Interviewer: The target is a PRC-barrel domain-containing protein from Streptomyces: MSDGQSPWVGDLVHDEDTRRRGIVTDVRGGAVWVLRPEWGQGQWASRRPDRLTLIMLREDLRDQV

The starting nanobody, numbered sequentially, is: QVQLQESGGGLVQPGGSLRLSCAASGFSIYDNSMSWVRQAPGEGREWVSDIPAGSDITYYADSVKGRFTIARDNVKNTLYLLMDSLKSDDTAVYYCARRVLDDEPLSLVYYWGQGTQVTVSS

This is the structural model for those sequences.
Amino acid sequence: MSDGQSPWVGDLVHDEDTRRRGIVTDVRGGAVWVLRPEWGQGQWASRRPDRLTLIMLREDLRDQV
Amino acid sequence: QVQLQESGGGLVQPGGSLRLSCAASGFSIYDNSMSWVRQAPGEGREWVSDIPAGSDITYYADSVKGRFTIARDNVKNTLYLLMDSLKSDDTAVYYCARRVLDDEPLSLVYYWGQGTQVTVSS
Repeated sequence: MSDGQSPWVGDLVHDEDTRRRGIVTDVRGGAVWVLRPEWGQGQWASRRPDRLTLIMLREDLRDQV
Repeated sequence: QVQLQESGGGLVQPGGSLRLSCAASGFSIYDNSMSWVRQAPGEGREWVSDIPAGSDITYYADSVKGRFTIARDNVKNTLYLLMDSLKSDDTAVYYCARRVLDDEPLSLVYYWGQGTQVTVSS
């Protein structure tokens, strides 16, 4: 079975190509991962989900209740 | 009311050690993702270390790996950063931060204290 560990919306990842940490905000057409940085403004995209290393799942980033 | 109070900074020689503390109130440090972030003079903020909510797994920036240790004491509701082998490049204001995932827009929101100054100088 293939690894189903492609990042999902809400996950915190490290992008190996840009050496930046970001949160996945959108996955367009199953092909483009849109990311936002932890600090500042802007966004970038990756077509290489195999180069996005999961840091934390969305569930582990939970808000305080 | 959520509050974070950092302490333990100071002046230290290269090769020295410090332990930073961050006392939390208004929330459980165990139930929240916590980070240390630093800012050197004239620079942007730099992530240092993470410890996720409900987990003992720890993460470090490459620049500090092997020298710094993040830890929490859930009884005292306090986050620590143990810093060894300090270098002049570690000079910065260090902030303890609670990391919160927001839904509009989907982003990470940080709550942090006033910071504690660490100065590493010969």

Designer: All structures and outcomes here are computed predictions rather than measurements.

Interviewer: The first candidate mutates the nanobody with Met34Leu+Ala53Ser+Ser107Arg+Tyr110Gln. Tyr110 hydrogen-bonds to target Glu38 and rests against Trp39; the others make little or no contact. Should I expect binding to stay intact, or change?

Designer: Expect a change for the worse. No reliable complex emerges. Losing the ring at 110 may matter, but the mutations cannot be separated.

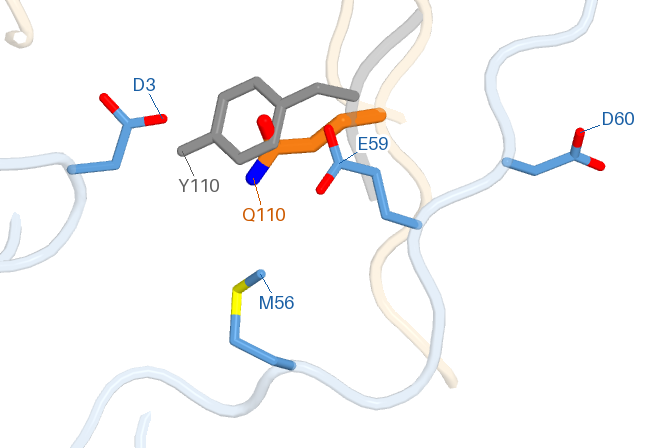
Tyr110Gln, old side chain gray and new orange, with target Asp3, Met56, Glu59 and Asp60 in blue. Here and below, any dashes link polar atoms that lie close in one sampled model; the description keeps to bonds found in a majority of the models.

Interviewer: Tyr59 hydrogen-bonds to the backbone of target Ile55, and Asp103 forms a salt bridge with target Arg58. True or false: with Tyr59Asn+Asp103Arg, the nanobody no longer binds as well.

Designer: True, it is predicted to bind less well, and its placement is uncertain. Reversing the charge could turn attraction to Arg58 into repulsion.

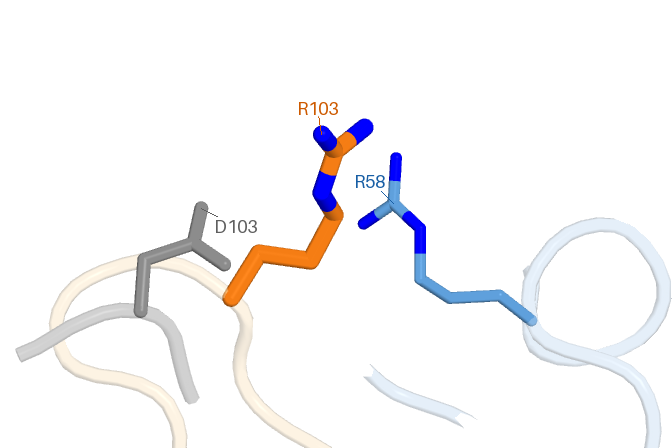
Asp103Arg with target Arg58.

Interviewer: Next is Phe27Asn+Asn32Ser+Leu101Asp+Pro105Tyr. Leu101, in the CDR3 loop, lies against target Ile23, Arg58 and Leu61; the rest only graze the target. Is binding left intact?

Designer: No, predicted binding is impaired, with no clear docking. A charge in that largely hydrophobic patch is probably costly.

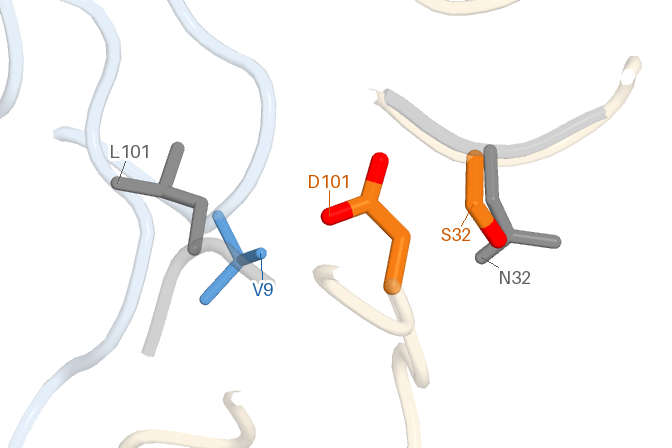
Leu101Asp and Asn32Ser with target Val9.

Interviewer: Tyr59, in CDR2, lies on target Ile55. Arg99, in CDR3, touches target Met56 close to Arg21. Would Tyr59Trp+Arg99Leu disrupt binding?

Designer: No, it greatly enhances predicted binding and becomes the best design so far. Trp59 keeps the backbone hydrogen bond and also reaches target Thr53. Leu99 still touches Met56, without putting a positive charge beside Arg21. Either mutation could drive the gain.

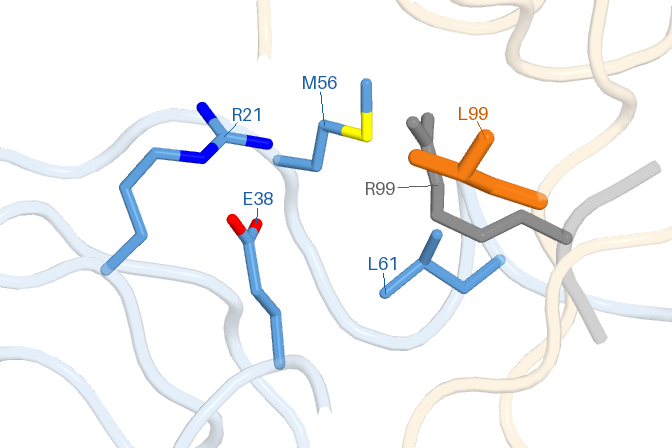
Arg99Leu with target Arg21, Glu38, Met56 and Leu61.

Interviewer: In that design, Asp103 has no steady contact and Ser107 brushes target Arg36. Does Asp103Glu+Ser107Arg weaken or strengthen the association?

Designer: It weakens it sharply in the prediction, leaving no dependable pose. Glutamate preserves the charge at 103, so I suspect repulsion between Arg107 and target Arg36.

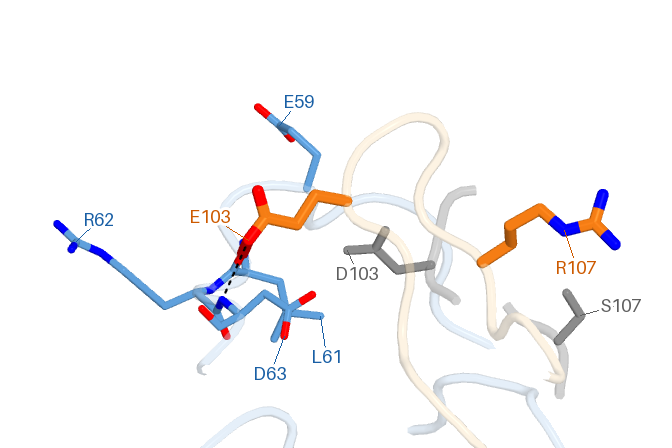
Asp103Glu+Ser107Arg with target Glu59, Leu61, Arg62 and Asp63.

Interviewer: Leu99 touches target Met56, and Pro105 leans on target Arg36. Would you keep Leu99Ile+Pro105Thr or drop it?

Designer: Either way; predicted binding hardly shifts, so it is not carried forward. Ile99 additionally reaches target Leu61, while Ser107 and the Thr105 backbone hydrogen-bond to Arg36. These added contacts bring no evident benefit.

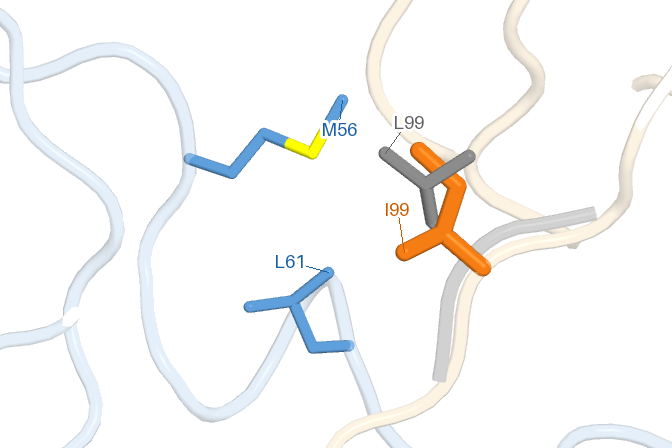
Leu99Ile with target Met56 and Leu61.

Interviewer: Take Asp31Arg+Trp59Tyr+Leu99Ile+Tyr110Phe. Asp31 grazes target Gln64, Trp59 covers target Thr53 and Ile55, Leu99 meets target Met56, and Tyr110 hydrogen-bonds to target Glu38. Should I expect binding to hold, or change?

Designer: Expect it to worsen. Ile99 adds target Leu61 and Arg31 stays peripheral, but Tyr59 gives up Thr53 and Phe110 lacks the hydrogen bond. The smaller ring at 59 is one plausible cause.

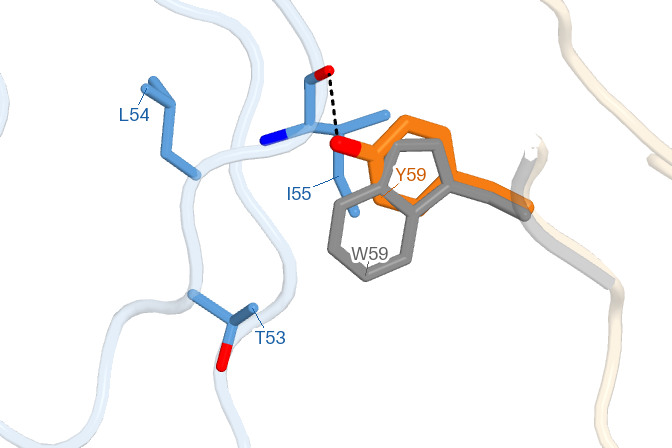
Trp59Tyr with target Thr53, Leu54 and Ile55.

Interviewer: Pro52 and Leu99 touch target Met56, Val100 touches target Asp63, and Leu101 shares a backbone hydrogen bond with target Leu61. True or false: Pro52Ser+Leu99Trp+Val100Leu+Leu101Pro binds less well than the best design so far.

Designer: True, predicted binding is far poorer, with no settled arrangement. Proline cannot donate a backbone hydrogen bond and may distort the loop, while tryptophan may crowd position 99.

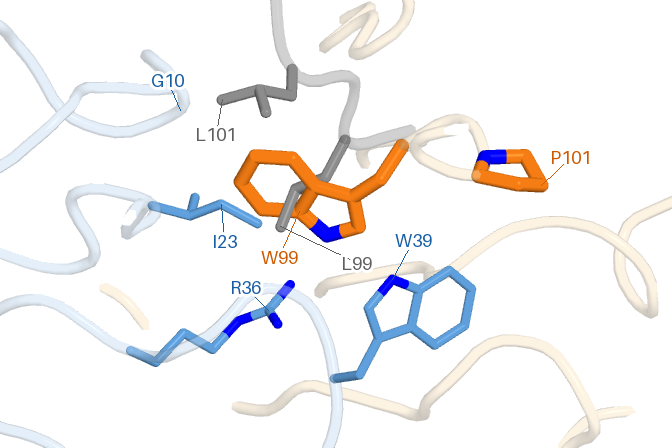
Leu101Pro and Leu99Trp with target Gly10, Ile23, Arg36 and Trp39.

Interviewer: With Leu99 on target Met56 and Ser107 just reaching target Arg36, does Leu99Ile+Ser107Arg leave binding intact?

Designer: No, modelled binding is severely impaired and the pose is unreliable. Ile99 is tolerated alongside Thr105, which points to Arg107, probably through its charge or bulk.

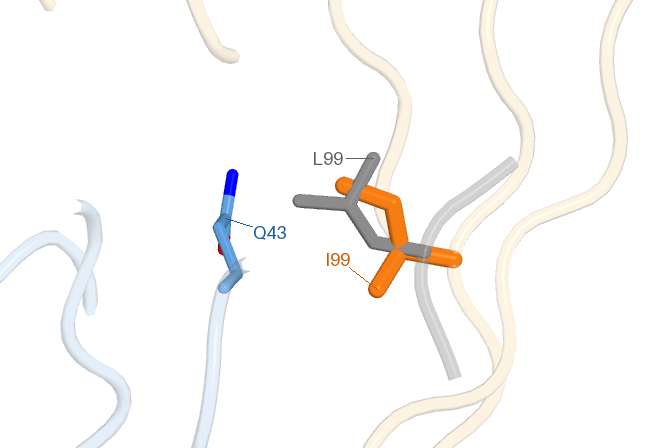
Leu99Ile with target Gln43.

Interviewer: Pro52, in CDR2, and Leu99 both rest on target Met56. Would Pro52Val+Leu99Ile disrupt binding?

Designer: No, it enhances predicted binding, and both mutations are carried forward. Both residues keep Met56, with Val52 adding target Asp60 and Ile99 adding target Leu61. Since Ile99 brings no gain alongside Thr105, a better fit by valine is the likelier reason.

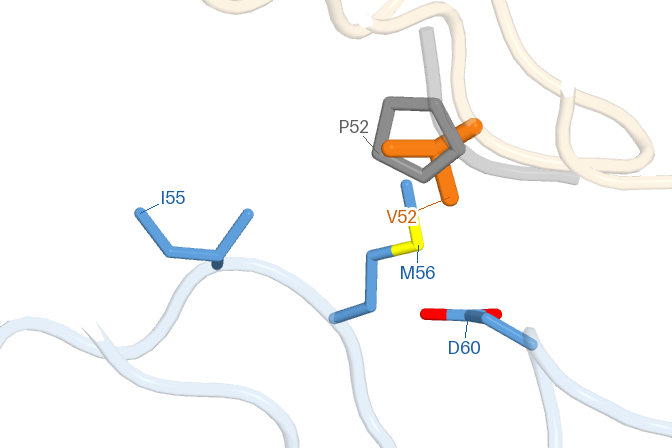
Pro52Val with target Ile55, Met56 and Asp60.

Interviewer: Arg98 now forms a salt bridge with target Asp63 and touches Val65, while Ser107 skims target Arg36. Does Arg98Gly+Ser107Gly weaken or strengthen the association?

Designer: It greatly weakens the predicted association, and no convincing complex forms. Glycine cannot make that salt bridge, and two glycines may loosen CDR3.

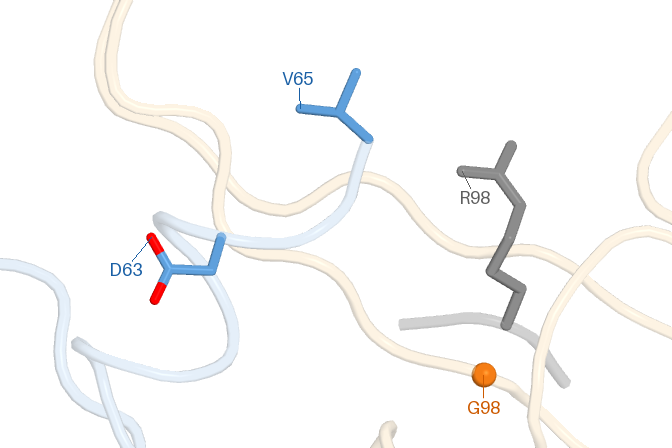
Arg98Gly with target Asp63 and Val65.

Interviewer: Consider Val52Glu+Trp59Leu+Leu101Pro+Leu108Tyr. Val52 meets target Met56 and Asp60, Trp59 covers target Thr53 and Ile55, and both leucines press on target Ile23 and Leu61. Keep it or drop it?

Designer: Drop it; predicted binding suffers badly, with no trustworthy pose. Several hydrophobic contacts change at once, and Glu52 might also repel Asp60.

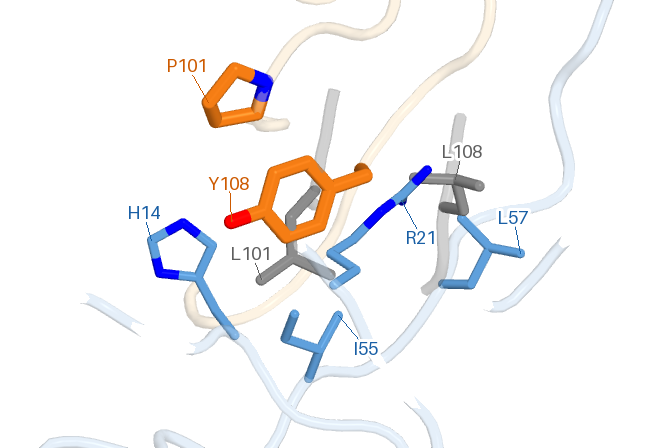
Leu108Tyr and Leu101Pro with target His14, Arg21, Ile55 and Leu57.

Interviewer: Asp31 touches target Gln64, and Leu101 sits among target Gly10, Ile23, Arg58 and Leu61. Should I expect Asp31Thr+Leu101Asp to preserve binding, or change it?

Designer: Expect a large change for the worse, with the nanobody's position unresolved. Burying aspartate at 101 again looks costly, though it is not tested alone.

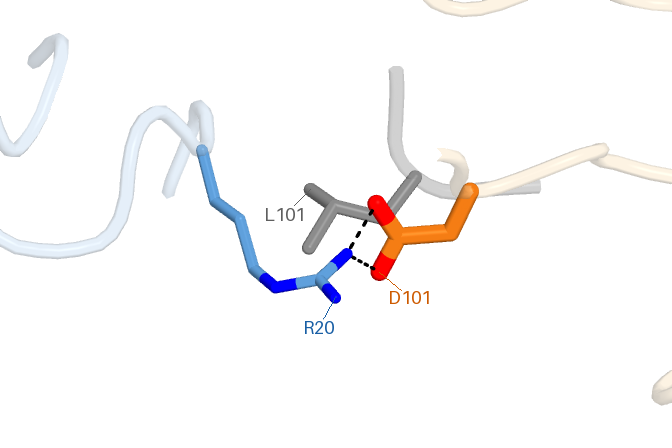
Leu101Asp with target Arg20.

Interviewer: Asp31 meets target Gln64, Asp103 pairs with target Arg58, Pro105 leans on target Arg36, and Tyr110 hydrogen-bonds to target Glu38. True or false: with Asp31Ser+Asp103Glu+Pro105Thr+Tyr110Phe, the nanobody no longer binds as well.

Designer: False; it is predicted to bind better and becomes the best design so far. Ser31 only grazes Gln64, Glu103 keeps the salt bridge, and Ser107 and the Thr105 backbone hydrogen-bond to Arg36. Phe110 still lies against target Glu38 and Trp39, so the hydroxyl seems dispensable. No single mutation can take the credit.

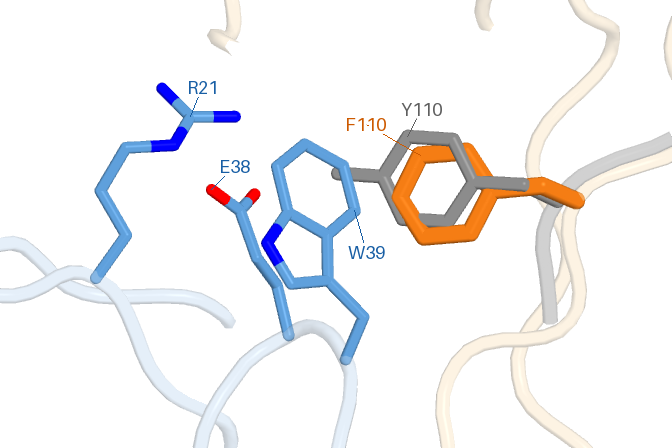
Tyr110Phe with target Arg21, Glu38 and Trp39.

Interviewer: Ile99 touches target Met56 and Leu61, and Ser107 has that bond to target Arg36. Does Ile99Arg+Ser107Arg leave binding intact?

Designer: No, it heavily impairs computed binding. Arg99 gains a salt bridge with target Glu38 but loses its hydrophobic contacts and approaches target Arg21, while Arg107 lies against Arg36. Repulsion and lost packing probably outweigh the new bridge.

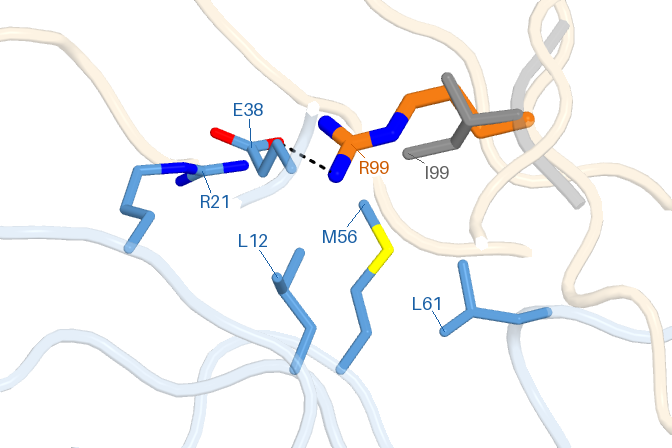
Ile99Arg with target Leu12, Arg21, Glu38, Met56 and Leu61.

Interviewer: In CDR1, Asn32 and Ser33 hydrogen-bond to the target backbone at Gln64 and Asp60, respectively. Would Asn32Ser+Ser33Ile disrupt binding?

Designer: Yes, predicted binding is badly disrupted. Ser32 bonds to target Asp63 instead, and Ile33 touches target Met56, Asp60 and Leu61. Both original bonds vanish, and nanobody Val2 and Phe27 leave target Val65. New contacts here and elsewhere apparently cannot compensate.

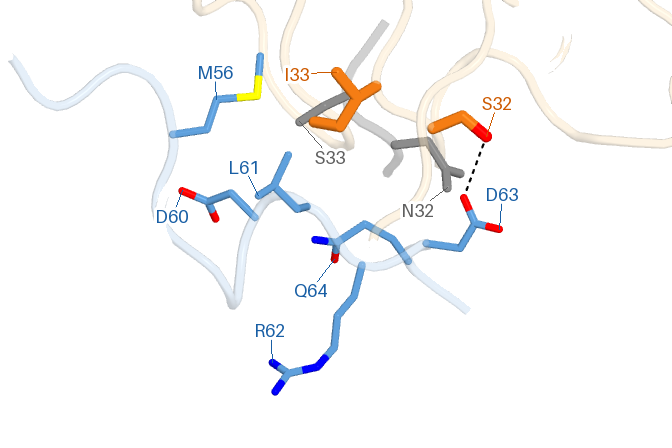
Asn32Ser+Ser33Ile with target Met56, Asp60, Leu61, Asp63 and Gln64.

Interviewer: Val52 touches target Met56 and Asp60, and Leu108 nestles among target Leu12, Ile23, Glu38 and Leu61. Does Val52Tyr+Leu108Ile weaken or strengthen the association?

Designer: It weakens the modelled association drastically, leaving no credible pose. Tyrosine may be too large at 52, or isoleucine's branching may fit poorly at 108.

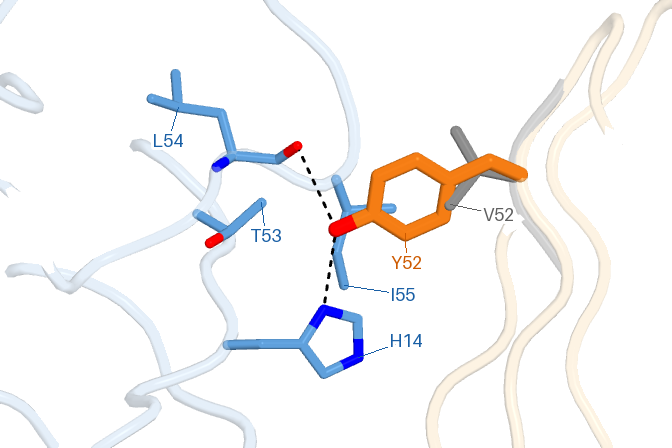
Val52Tyr with target His14, Thr53, Leu54 and Ile55.

Interviewer: Which design is best overall?

Designer: The one carrying Asp31Ser+Pro52Val+Tyr59Trp+Arg99Ile+Asp103Glu+Pro105Thr+Tyr110Phe, predicted to bind far better than the start: QVQLQESGGGLVQPGGSLRLSCAASGFSIYSNSMSWVRQAPGEGREWVSDIVAGSDITWYADSVKGRFTIARDNVKNTLYLLMDSLKSDDTAVYYCARIVLDEETLSLVFYWGQGTQVTVSS

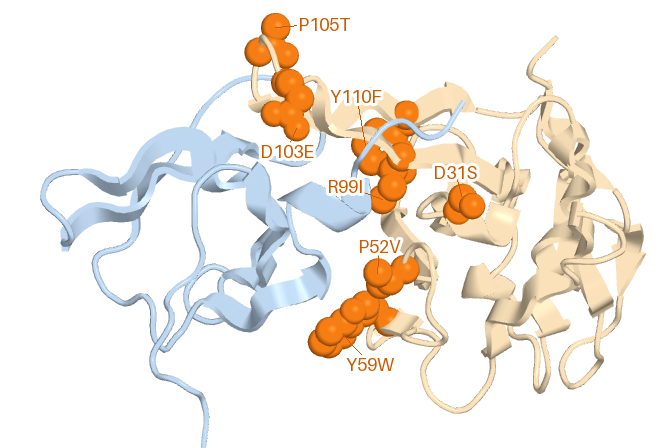
The final complex, target pale blue and nanobody pale orange, with mutated side chains as orange spheres.

Interviewer: What does this target want from a binder?

Designer: The predictions favor a hydrophobic center, with nanobody Val52 and Ile99 on target Met56, and nanobody Leu101 and Leu108 on target Ile23 and Leu61. Aromatic rings flank it: Trp59 over target Thr53 and Ile55, and Phe110 against target Trp39.

Around these, they favor complementary charges, pairing Asp50 with target Arg21, Arg98 with target Asp63, and an acid at 103 with target Arg58. Small polar residues supply hydrogen bonds, Asn32 and Ser33 to the target backbone and Ser107 to target Arg36.

They disfavor arginine at 99 or 107, near the target's own arginines. Aspartate or proline at 101, glycine at 98, and large or acidic residues at 52 also look best avoided, though that evidence comes from combined mutations.